Target, Retinaldehyde-binding protein 1 from Orchesella cincta (possibly one domain of it): MQERDGIAEIRSLLNAFPTEPIDVIGQLKKYGVVGMLKARDKLGRRILFLNAEKWDPDEISSEQMTIMGLYLLERGLRDDDMMTNGIVFIHSCSGMGLKHAKLYTLHKTLRIINICWYSYPLKVKGIYYVNVPIYLVYLYKLVKPFLTSKFKERLKLSTKDNTFETLHENLSPDLLPKCVGGILEDEEAFDWEFLETKL
Starting binder, a nanobody numbered sequentially from its first residue: QVKLEESGGGLVQAGRSLRLSCAASEHLSSYYAVGWFRQAPGKERESVAVIFGEGGSISYADSVKGRFTISRDNAKKTLYLQMNSLKPEDTAVYYCAAVSYSEGPDVSWGQGTQVTVSS

Co-folded model of the target and the binder:
């Protein structure tokens, strides 16, 4: 079954760090670009957060970003709450420039969708992109025909600078970091203990 | 750009089968994704079935799962859609498309072939 092939691709990408979890954990904590929030949405879902402002493509390749994100999702496969309730993904696009734009190609975008939406056993229940630059809006128009109706229903794109209305309708600002209009400092918002929980 | 040409459409009775073909000007394995899409009157174009990546994972629309099968023949540079148990709701213009591995946006679309399913 082709769904098995998608899982094999995930395992191949993860080969880089299954024996060295401290390296990935160290990178996650060092850069602070992607992580799991402590808080949950209104329906009890865990929240995976990517802050592109902290992403320097000269230091962190798109492949490494994918590995770090997949590491977090793989730990989620052993979390009963995440398997039961699904997850929410927030992508803050503040600070994205030309170096980032070169990494968001059509085929790479479709690859992540294939892995995370079609192949991965965790269900993605909400997808929020905020401070979206115009080139990602254009990319979305090219990607849109490949998306299921359910994916499109769960995807929310906000293009106005520092306008978080759609995000805040579904996730309280009290639960979010300041970079997306919330009230929490990063130390209060992110669950770095998630990385160290024995599973 | 790759040239894609669909064929095999037509008028068919509900419950019967059709097989669509998409002839490509280049090897299908040179593309990251190849797939079939459809557009019914007054509706947006939607994916029907897509083959992704080196592993060849396949995504089907929920409405066609179990009835439609996508396949490719790299030697013939041809993408197929076997459509069984056709319903009137399957009536649409069917398009094939390909996405290259290039760094820029690059979706190549065929011109489409009409499938009409009568009751």
């Amino acid at each position: 079954m082709q769904e098995r092939d998608g899982i094999a691709e995930i395992r191949s990408l993860l080969n880089a760090f299954p024996t060295e979890p401290i390296d990935v954990i160290g990178q996650l904590k060092k850069y602070g670009v992607v992580g799991m929030l402590k808080a949950r949405d209104k329906l009890g879902r865990r929240i995976l957060f990517l802050n592109a402002e902290k992403w320097d493509p000269d230091e962190i390749s798109s492949e490494q970003m994918t590995i770090m994100g997949l590491y977090l999702l793989e730990r989620g496969l052993r979390d009963d709450d995440m398997m039961t309730n699904g997850i929410v993904f927030i992508h803050s696009c503040s600070g994205m420039g030309l170096k980032h734009a070169k990494l968001y190609t059509l085929h790479k975008t479709l690859r992540i969708i294939n892995i995370c939406w079609y192949s991965y056993p965790l269900k993605v229940k909400g997808i929020y992109y905020v401070n979206v630059p115009i080139y990602l809006v254009y990319l979305y128009k090219l990607v849109k025909p490949f998306l299921t109706s359910k994916f499109k229903e769960r995807l929310k794109l906000s293009t106005k600078d520092n306008t978080f209305e759609t995000l805040h309708e579904n996730l309280s600002p009290d639960l979010l970091p300041k970079c997306v209009g919330g009230i929490l400092e990063d130390e209060e918002a992110f669950d770095w203990e998630f990385l160290e929980t024995k599973l | 750009q790759v040239k894609l040409e669909e064929s095999g459409g037509g008028l068919v009775q509900a419950g019967r089968s059709l097989r669509l073909s998409c002839a490509a000007s280049e090897h299908l394995s040179s593309y990251y994704a190849v797939g079939w899409f459809r557009q019914a009157p007054g509706k947006e174009r939607e994916s029907v079935a897509v083959i992704f990546g080196e592993g060849g994972s396949i995504s089907y629309a929920d409405s066609v799962k179990g009835r439609f099968t996508i396949s490719r023949d790299n030697a013939k540079k041809t993408l197929y859609l076997q459509m069984n148990s056709l319903k009137p709701e399957d009536t649409a213009v069917y398009y094939c498309a390909a996405v290259s591995y290039s760094e820029g946006p690059d979706v190549s679309w065929g011109q489409g072939t009409q499938v009409t399913v009568s009751s």

The structures and binding effects described here are all computed, not measured, and would need experiments to confirm them.

### Step 1: p.Val99Gly

The first substitution, p.Val99Gly, falls in CDR3. In the starting design, which serves as the first reference, Val99 packs against the target's Leu106, His107, Leu110 and Phe146. Predicted binding by the p.Val99Gly variant trails that of the reference by a wide margin, and the reference is kept. The variant's interface is not modelled reliably enough to read new contacts. Glycine has no side chain, so the likely reason is the loss of the hydrophobic contact that valine supplies.

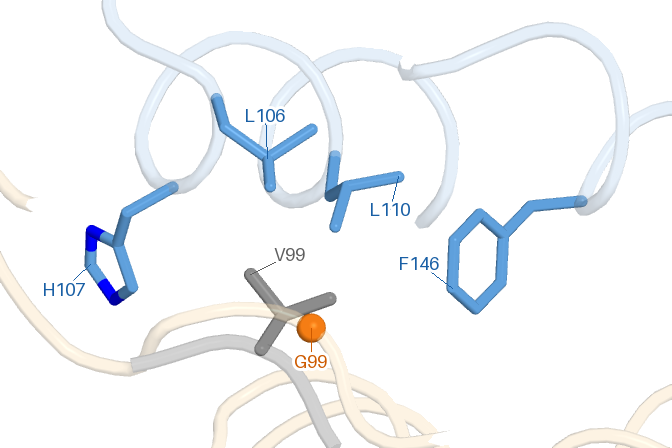
Close-up of p.Val99Gly, with the old side chain in gray, the new residue in orange and the target's Leu106, His107, Leu110 and Phe146 in blue. Here and below, any dashes link polar atoms that lie close in one sampled model; the discussion ignores those that don't recur across predictions.

### Step 2: p.Val50Glu

Val50 lies in CDR2 and packs against the target's Phe146. The substitution is p.Val50Glu, which replaces a small hydrophobic side chain with a longer, negatively charged one. If p.Val50Glu were made, binding of this binder to the target would probably be severely compromised, so the reference stands. The model gives no dependable placement for Glu50. A charged group is a poor partner for the aromatic ring of Phe146, which may account for the drop.

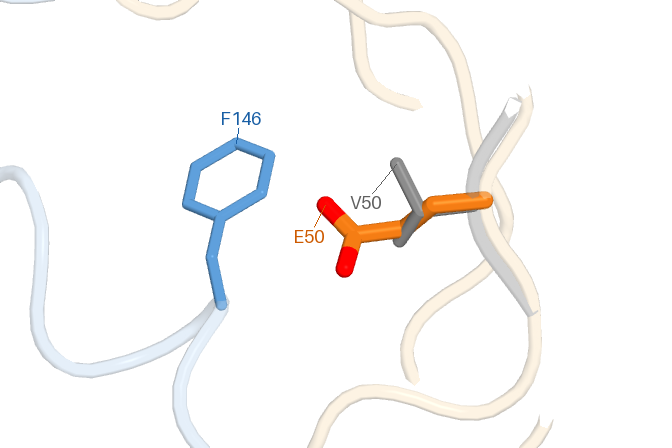
Close-up of p.Val50Glu, with the variant laid onto the reference's pose near the target's Phe146.

### Step 3: p.Gly55Ser

Gly55, also in CDR2, makes only a marginal contact with the target's Asp5. The substitution p.Gly55Ser adds a small polar side chain. Binding of the target by this binder after p.Gly55Ser is predicted to deteriorate, and the reference is unchanged. Ser55 grazes the target's Glu9 instead of Asp5. Elsewhere, the hydrogen bond from the binder's Ser57 to Asn114 and the packing of the binder's Trp109 on Pro145 are no longer seen. These losses are consistent with the predicted decline, although they do not show how one added hydroxymethyl group would cause them.

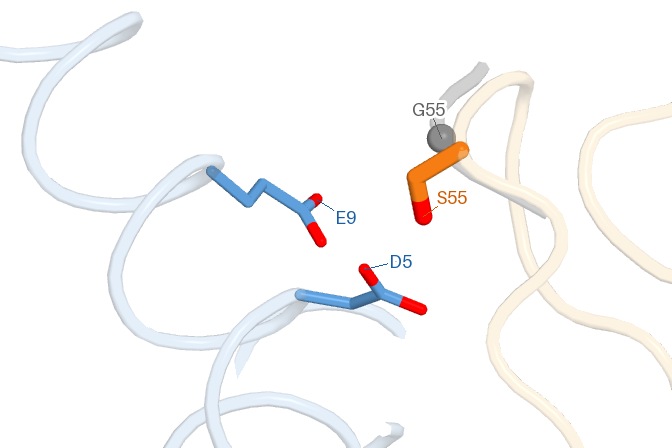
Close-up of p.Gly55Ser, with the target's Asp5 and Glu9.

### Step 4: p.Val50Asn

This step returns to Val50 and its packing on the target's Phe146. The substitution is p.Val50Asn, polar but uncharged. p.Val50Asn within the binding region of the binder is predicted to disfavor binding to the target, and the reference is retained. Asn50 keeps only a faint contact with Phe146, and the same two interactions vanish as in the previous step: Ser57 with Asn114, and Trp109 with Pro145. Asparagine and glutamate are both polar, so the likely common problem is polarity beside a hydrophobic residue.

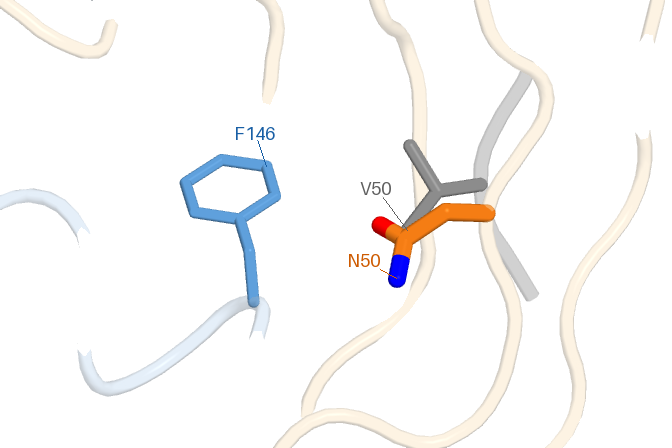
Close-up of p.Val50Asn, with the target's Phe146.

### Step 5: p.Tyr32Asp

Tyr32, in CDR1, packs against His107, Leu110 and Arg111 of the target. The substitution p.Tyr32Asp exchanges a large aromatic side chain for a short, negatively charged one. What happens to predicted binding with p.Tyr32Asp is that it goes down sharply, and the reference remains in place. No trustworthy contacts can be assigned to Asp32. A negative charge might have been expected to suit the target's Arg111, but the loss of the aromatic surface probably matters more.

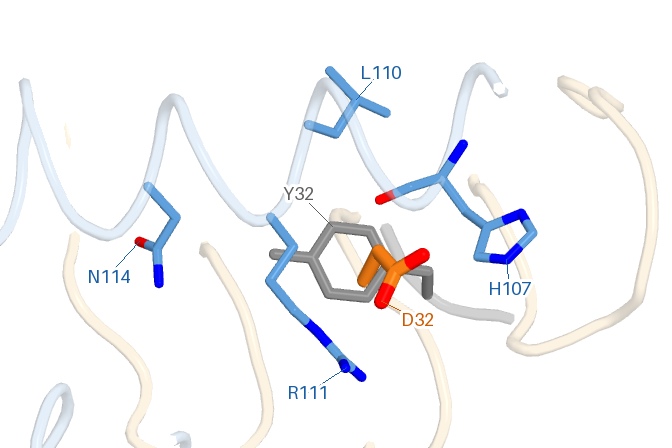
Close-up of p.Tyr32Asp, with the target's His107, Leu110, Arg111 and Asn114.

### Step 6: p.Phe52Arg/p.Ser59Pro/p.Ser100Gly

Three substitutions are made together. In CDR2, Phe52 packs on the target's Asn114 and Tyr118, and Ser59 packs on Tyr118. In CDR3, Ser100 lightly touches His107. In our computational screen, p.Phe52Arg/p.Ser59Pro/p.Ser100Gly is predicted to weaken binding greatly, and none of the three is carried forward. The new residues have no reliable modelled positions. Replacing aromatic Phe52 with a charged residue is one plausible source of the loss, but the three effects cannot be separated.

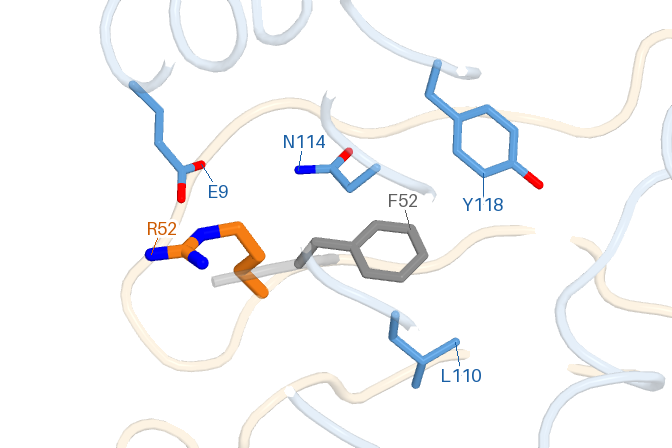
Close-up of p.Phe52Arg from the triple variant, laid onto the reference's pose, with the target's Glu9, Leu110, Asn114 and Tyr118.

### Step 7: p.Gly55Ala/p.Tyr101Phe/p.Ser102Asn

This combination joins one CDR2 residue to two in CDR3. Gly55 marginally contacts the target's Asp5, the backbone of Tyr101 hydrogen-bonds to His107, and Ser102 sits at the edge of His107. Predicted binding by the p.Gly55Ala/p.Tyr101Phe/p.Ser102Asn variant falls far short of that of the reference, which is kept. The interface is too uncertain to reveal what replaces the old contacts. Which substitution is responsible also remains open.

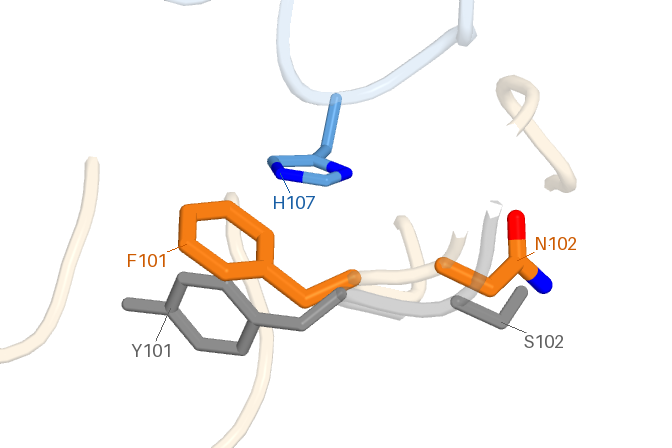
Close-up of p.Tyr101Phe and p.Ser102Asn, laid onto the reference's pose, with the target's His107.

### Step 8: p.Val99Phe

Val99 is substituted again, this time by a larger hydrophobic residue, p.Val99Phe. The valine packs on Leu106, His107, Leu110 and Phe146 of the target. If p.Val99Phe were made, binding would probably be badly compromised, and the reference does not change. Phe99 has no confidently modelled contacts. Since phenylalanine preserves the hydrophobic character, its extra bulk is the likelier difficulty. Together with p.Val99Gly, this suggests that side-chain size matters here.

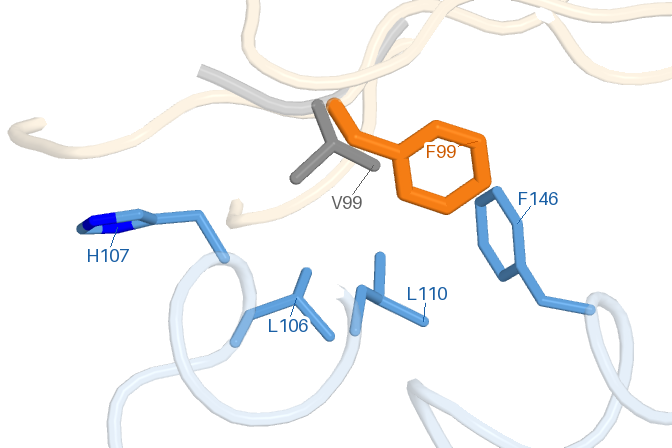
Close-up of p.Val99Phe, laid onto the reference's pose, with the target's Leu106, His107, Leu110 and Phe146.

### Step 9: p.Ser102Lys

Ser102 in CDR3 has only a slight contact with the target's His107. The substitution p.Ser102Lys introduces a long, positively charged side chain. Binding of the target by this binder after p.Ser102Lys is predicted to remain comparable, and the substitution is not carried forward. Lys102 makes no lasting contact with the target. The serine contributes little contact to begin with, which probably explains why its replacement costs so little.

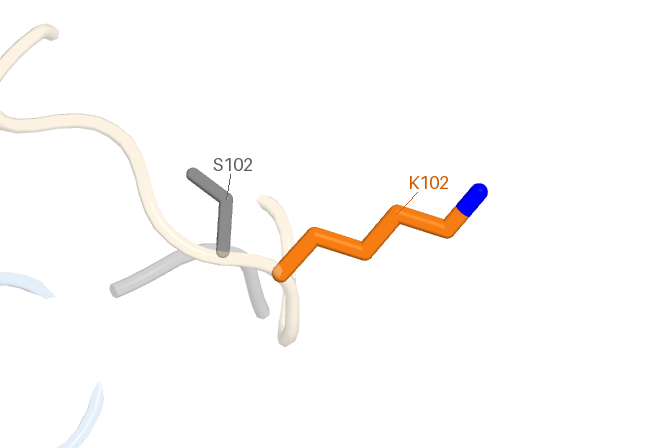
Close-up of p.Ser102Lys, with no target residue close enough to be drawn.

### Step 10: p.Glu103Asp

Glu103, in CDR3, packs against Thr105, a loop residue of the target. The substitution p.Glu103Asp shortens the side chain by one carbon and keeps its negative charge. p.Glu103Asp within the binding region of the binder is predicted to favor binding to the target. It is carried forward, and the design containing Asp103 becomes the reference. Asp103 still packs on Thr105, so the listed contacts do not explain the gain. A better fit of the shorter acidic side chain is possible.

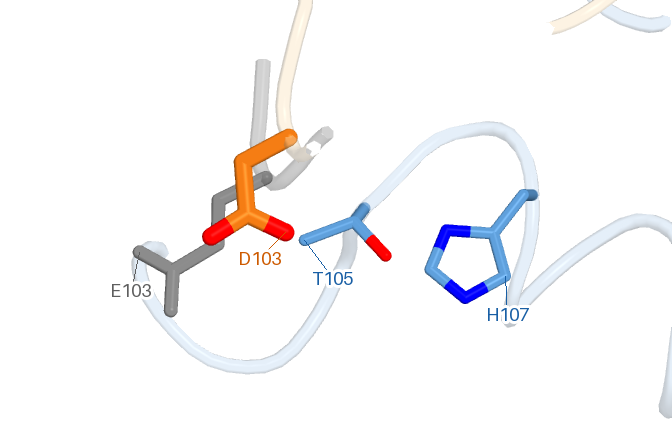
Close-up of p.Glu103Asp, with the target's Thr105 and His107.

### Step 11: p.Tyr32Trp/p.Phe52Tyr/p.Gly55Val

With Asp103 in place, three more substitutions are combined. Tyr32 packs on the target's His107, Leu110 and Arg111, Phe52 packs on Asn114, and Gly55 has no steady contact with the target. What happens to predicted binding with p.Tyr32Trp/p.Phe52Tyr/p.Gly55Val is that it goes down steeply, and the reference stays as it is. The new side chains cannot be placed with confidence. All three are larger than those they replace, so crowding is a reasonable suspicion, but no single substitution can be blamed.

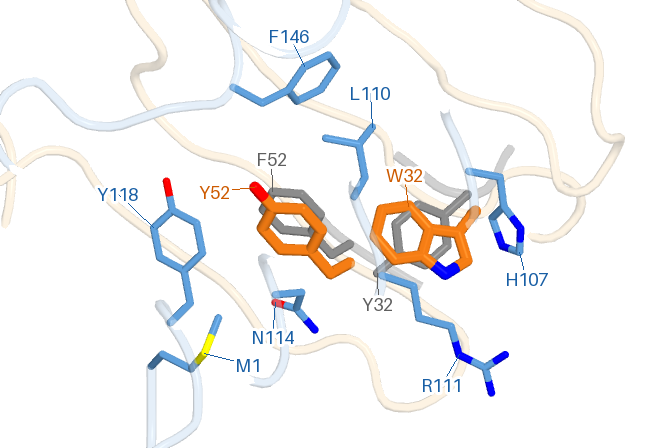
Close-up of p.Tyr32Trp and p.Phe52Tyr, with the target's Met1, His107, Leu110, Arg111, Asn114, Tyr118 and Phe146.

### Step 12: p.Tyr32Arg

Tyr32 is now substituted alone, by p.Tyr32Arg. The tyrosine's partners are again His107, Leu110 and Arg111 of the target. In our computational screen, p.Tyr32Arg is predicted to weaken binding strongly, and the reference is retained. Contacts for Arg32 are not resolved with any confidence. Arginine is long but not aromatic, and it would bring a positive charge towards the target's Arg111. Because the negatively charged Asp32 also fares badly, loss of the aromatic ring is the simpler shared explanation.

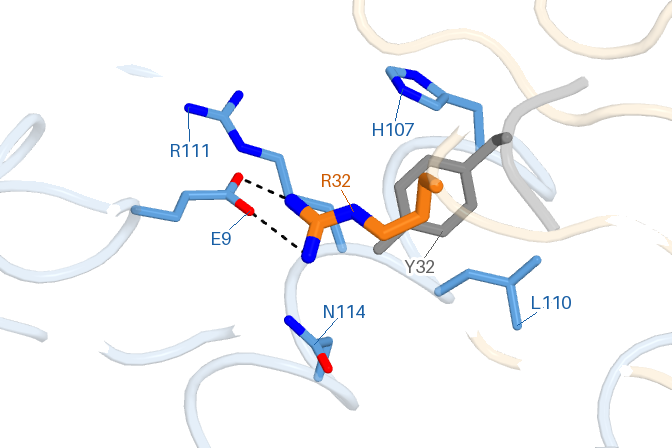
Close-up of p.Tyr32Arg, with the target's Glu9, His107, Leu110, Arg111 and Asn114.

### Step 13: p.Tyr101Glu

The backbone of Tyr101, in CDR3, hydrogen-bonds to the target's His107. The substitution p.Tyr101Glu replaces the aromatic side chain with a negatively charged one. Predicted binding by the p.Tyr101Glu variant trails that of the reference by a large margin, and Tyr101 is kept. Glu101 packs on His107, but the backbone hydrogen bond is no longer present. Its loss may contribute to the decline, even though the residue stays next to the same neighbor.

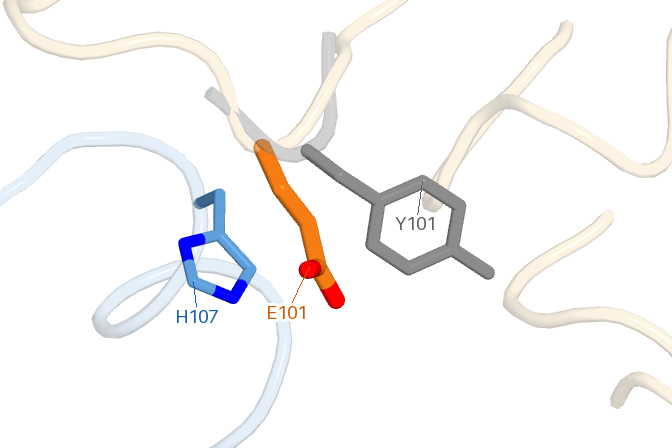
Close-up of p.Tyr101Glu, with the target's His107.

### Step 14: p.Gly56His/p.Ser57Tyr/p.Ser59Trp

Three neighboring CDR2 residues change together. Gly56 has no steady contact with the target, Ser57 hydrogen-bonds to Asn114, and Ser59 packs on Tyr118. If p.Gly56His/p.Ser57Tyr/p.Ser59Trp were made, binding would probably be compromised, so the reference stands. Yet the modelled contacts grow. His56 lightly touches Asp5 and Glu9, Tyr57 packs on Glu9, Asn114 and Ser119, and Trp59 packs on Tyr118 and Thr148. The binder's Glu44 also gains a salt bridge with Lys152. The contacts therefore do not explain the result, though they show that more contact need not mean stronger predicted binding.

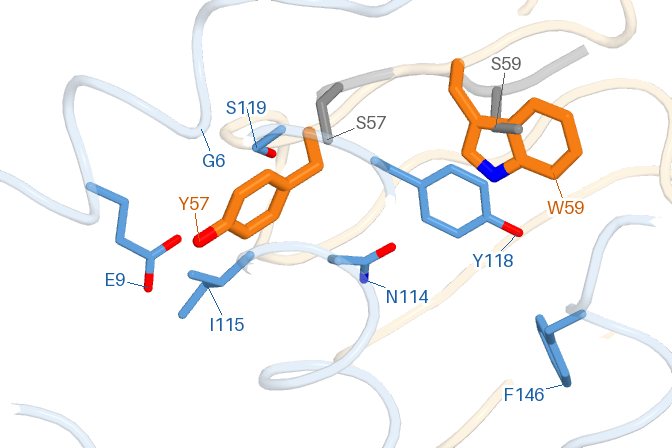
Close-up of p.Ser57Tyr and p.Ser59Trp, with the target's Gly6, Glu9, Asn114, Ile115, Tyr118, Ser119 and Phe146.

### Step 15: p.Tyr32Phe/p.Ile58Leu/p.Ser59Arg

This step joins a CDR1 substitution to two in CDR2. Tyr32 packs on the target's His107, Leu110 and Arg111, Ile58 has no steady contact with the target, and Ser59 packs on Tyr118. Binding of the target by this binder after p.Tyr32Phe/p.Ile58Leu/p.Ser59Arg is predicted to improve. All three are carried forward, and the resulting design is the new reference.

Phe32 keeps all three of tyrosine's partners, and Leu58 remains without steady contact. Arg59 still packs on Tyr118 and adds a hydrogen bond to Asn114, while the backbone of Ser102 gains one to His107. In exchange, Val50 and Val107 lose their packing on Phe146, and Ser57 loses its hydrogen bond to Asn114. The new polar contacts may outweigh these losses, but the share of each substitution is unknown.

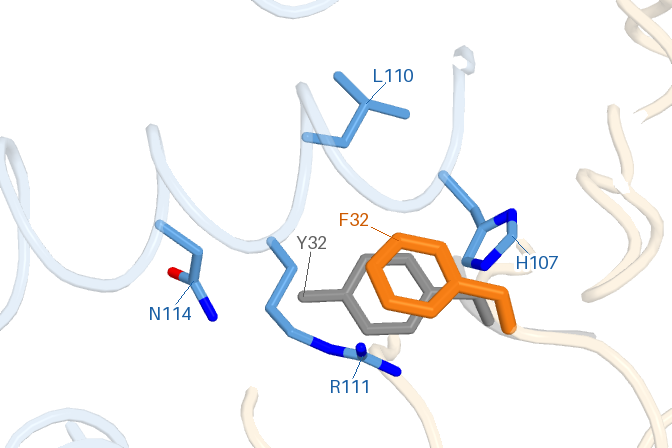
Close-up of p.Tyr32Phe, with the target's His107, Leu110, Arg111 and Asn114.

### Step 16: p.Phe32Trp

The reference now has Phe32, which packs on His107, Leu110 and Arg111 of the target. The substitution p.Phe32Trp keeps an aromatic side chain but enlarges it. p.Phe32Trp within the binding region of the binder is predicted to disfavor binding to the target strongly, and Phe32 is retained. Trp32 packs on the same three residues, so the contacts do not account for the drop. The greater size of tryptophan is a possible cause.

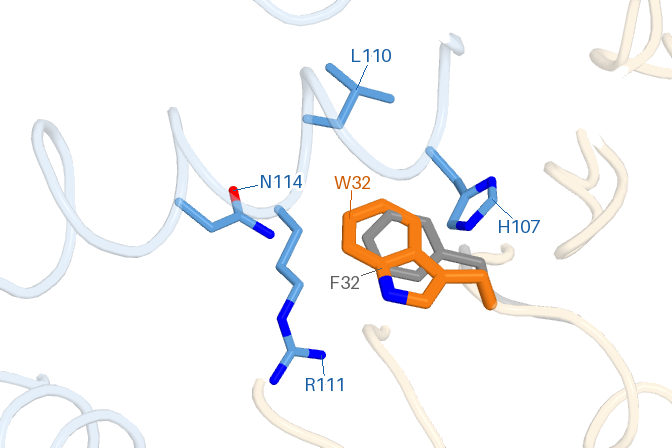
Close-up of p.Phe32Trp, with the target's His107, Leu110, Arg111 and Asn114.

### Final design

The best design overall is the reference left after the last step. It differs from the starting binder by p.Tyr32Phe/p.Ile58Leu/p.Ser59Arg/p.Glu103Asp and is predicted to bind better, with moderate confidence in its modelled interface.

Final binder: QVKLEESGGGLVQAGRSLRLSCAASEHLSSYFAVGWFRQAPGKERESVAVIFGEGGSLRYADSVKGRFTISRDNAKKTLYLQMNSLKPEDTAVYYCAAVSYSDGPDVSWGQGTQVTVSS

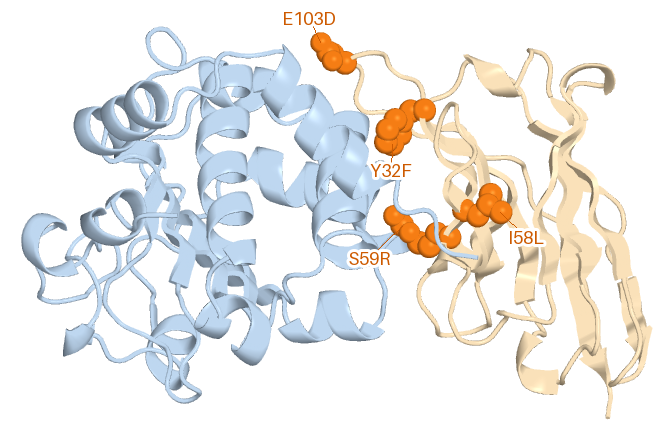
The whole final complex, with the target in pale blue, the binder in pale orange and the side chains that differ from the start as orange spheres.

### What this target wants from a binder

The predictions favor a compact hydrophobic and aromatic core against the target's helices. At position 32, they favor a phenylalanine or tyrosine facing His107, Leu110 and Arg111. Either charge is strongly disfavored there, as is tryptophan on the final background. At position 99, valine is favored over both glycine and phenylalanine, which points to a medium-sized hydrophobic side chain among Leu106, His107, Leu110 and Phe146. Position 50 also favors valine over asparagine or glutamate, although its contact with Phe146 is absent from the final model.

Polar contacts surround this core. An acidic residue suits position 103 near Thr105, with aspartate favored over glutamate. Tyr101 is best kept: glutamate is strongly disfavored, while phenylalanine was tried only in company. Position 102 tolerates lysine, so its side chain appears less critical. Arg59 is a promising partner for Asn114 and Tyr118, but its benefit has not been isolated. Phe52 is also worth keeping, though its replacements were tested only in combinations.

In CDR2, the predictions advise against serine at position 55, and they give no support to adding bulk across positions 56, 57 and 59 merely to gain contacts.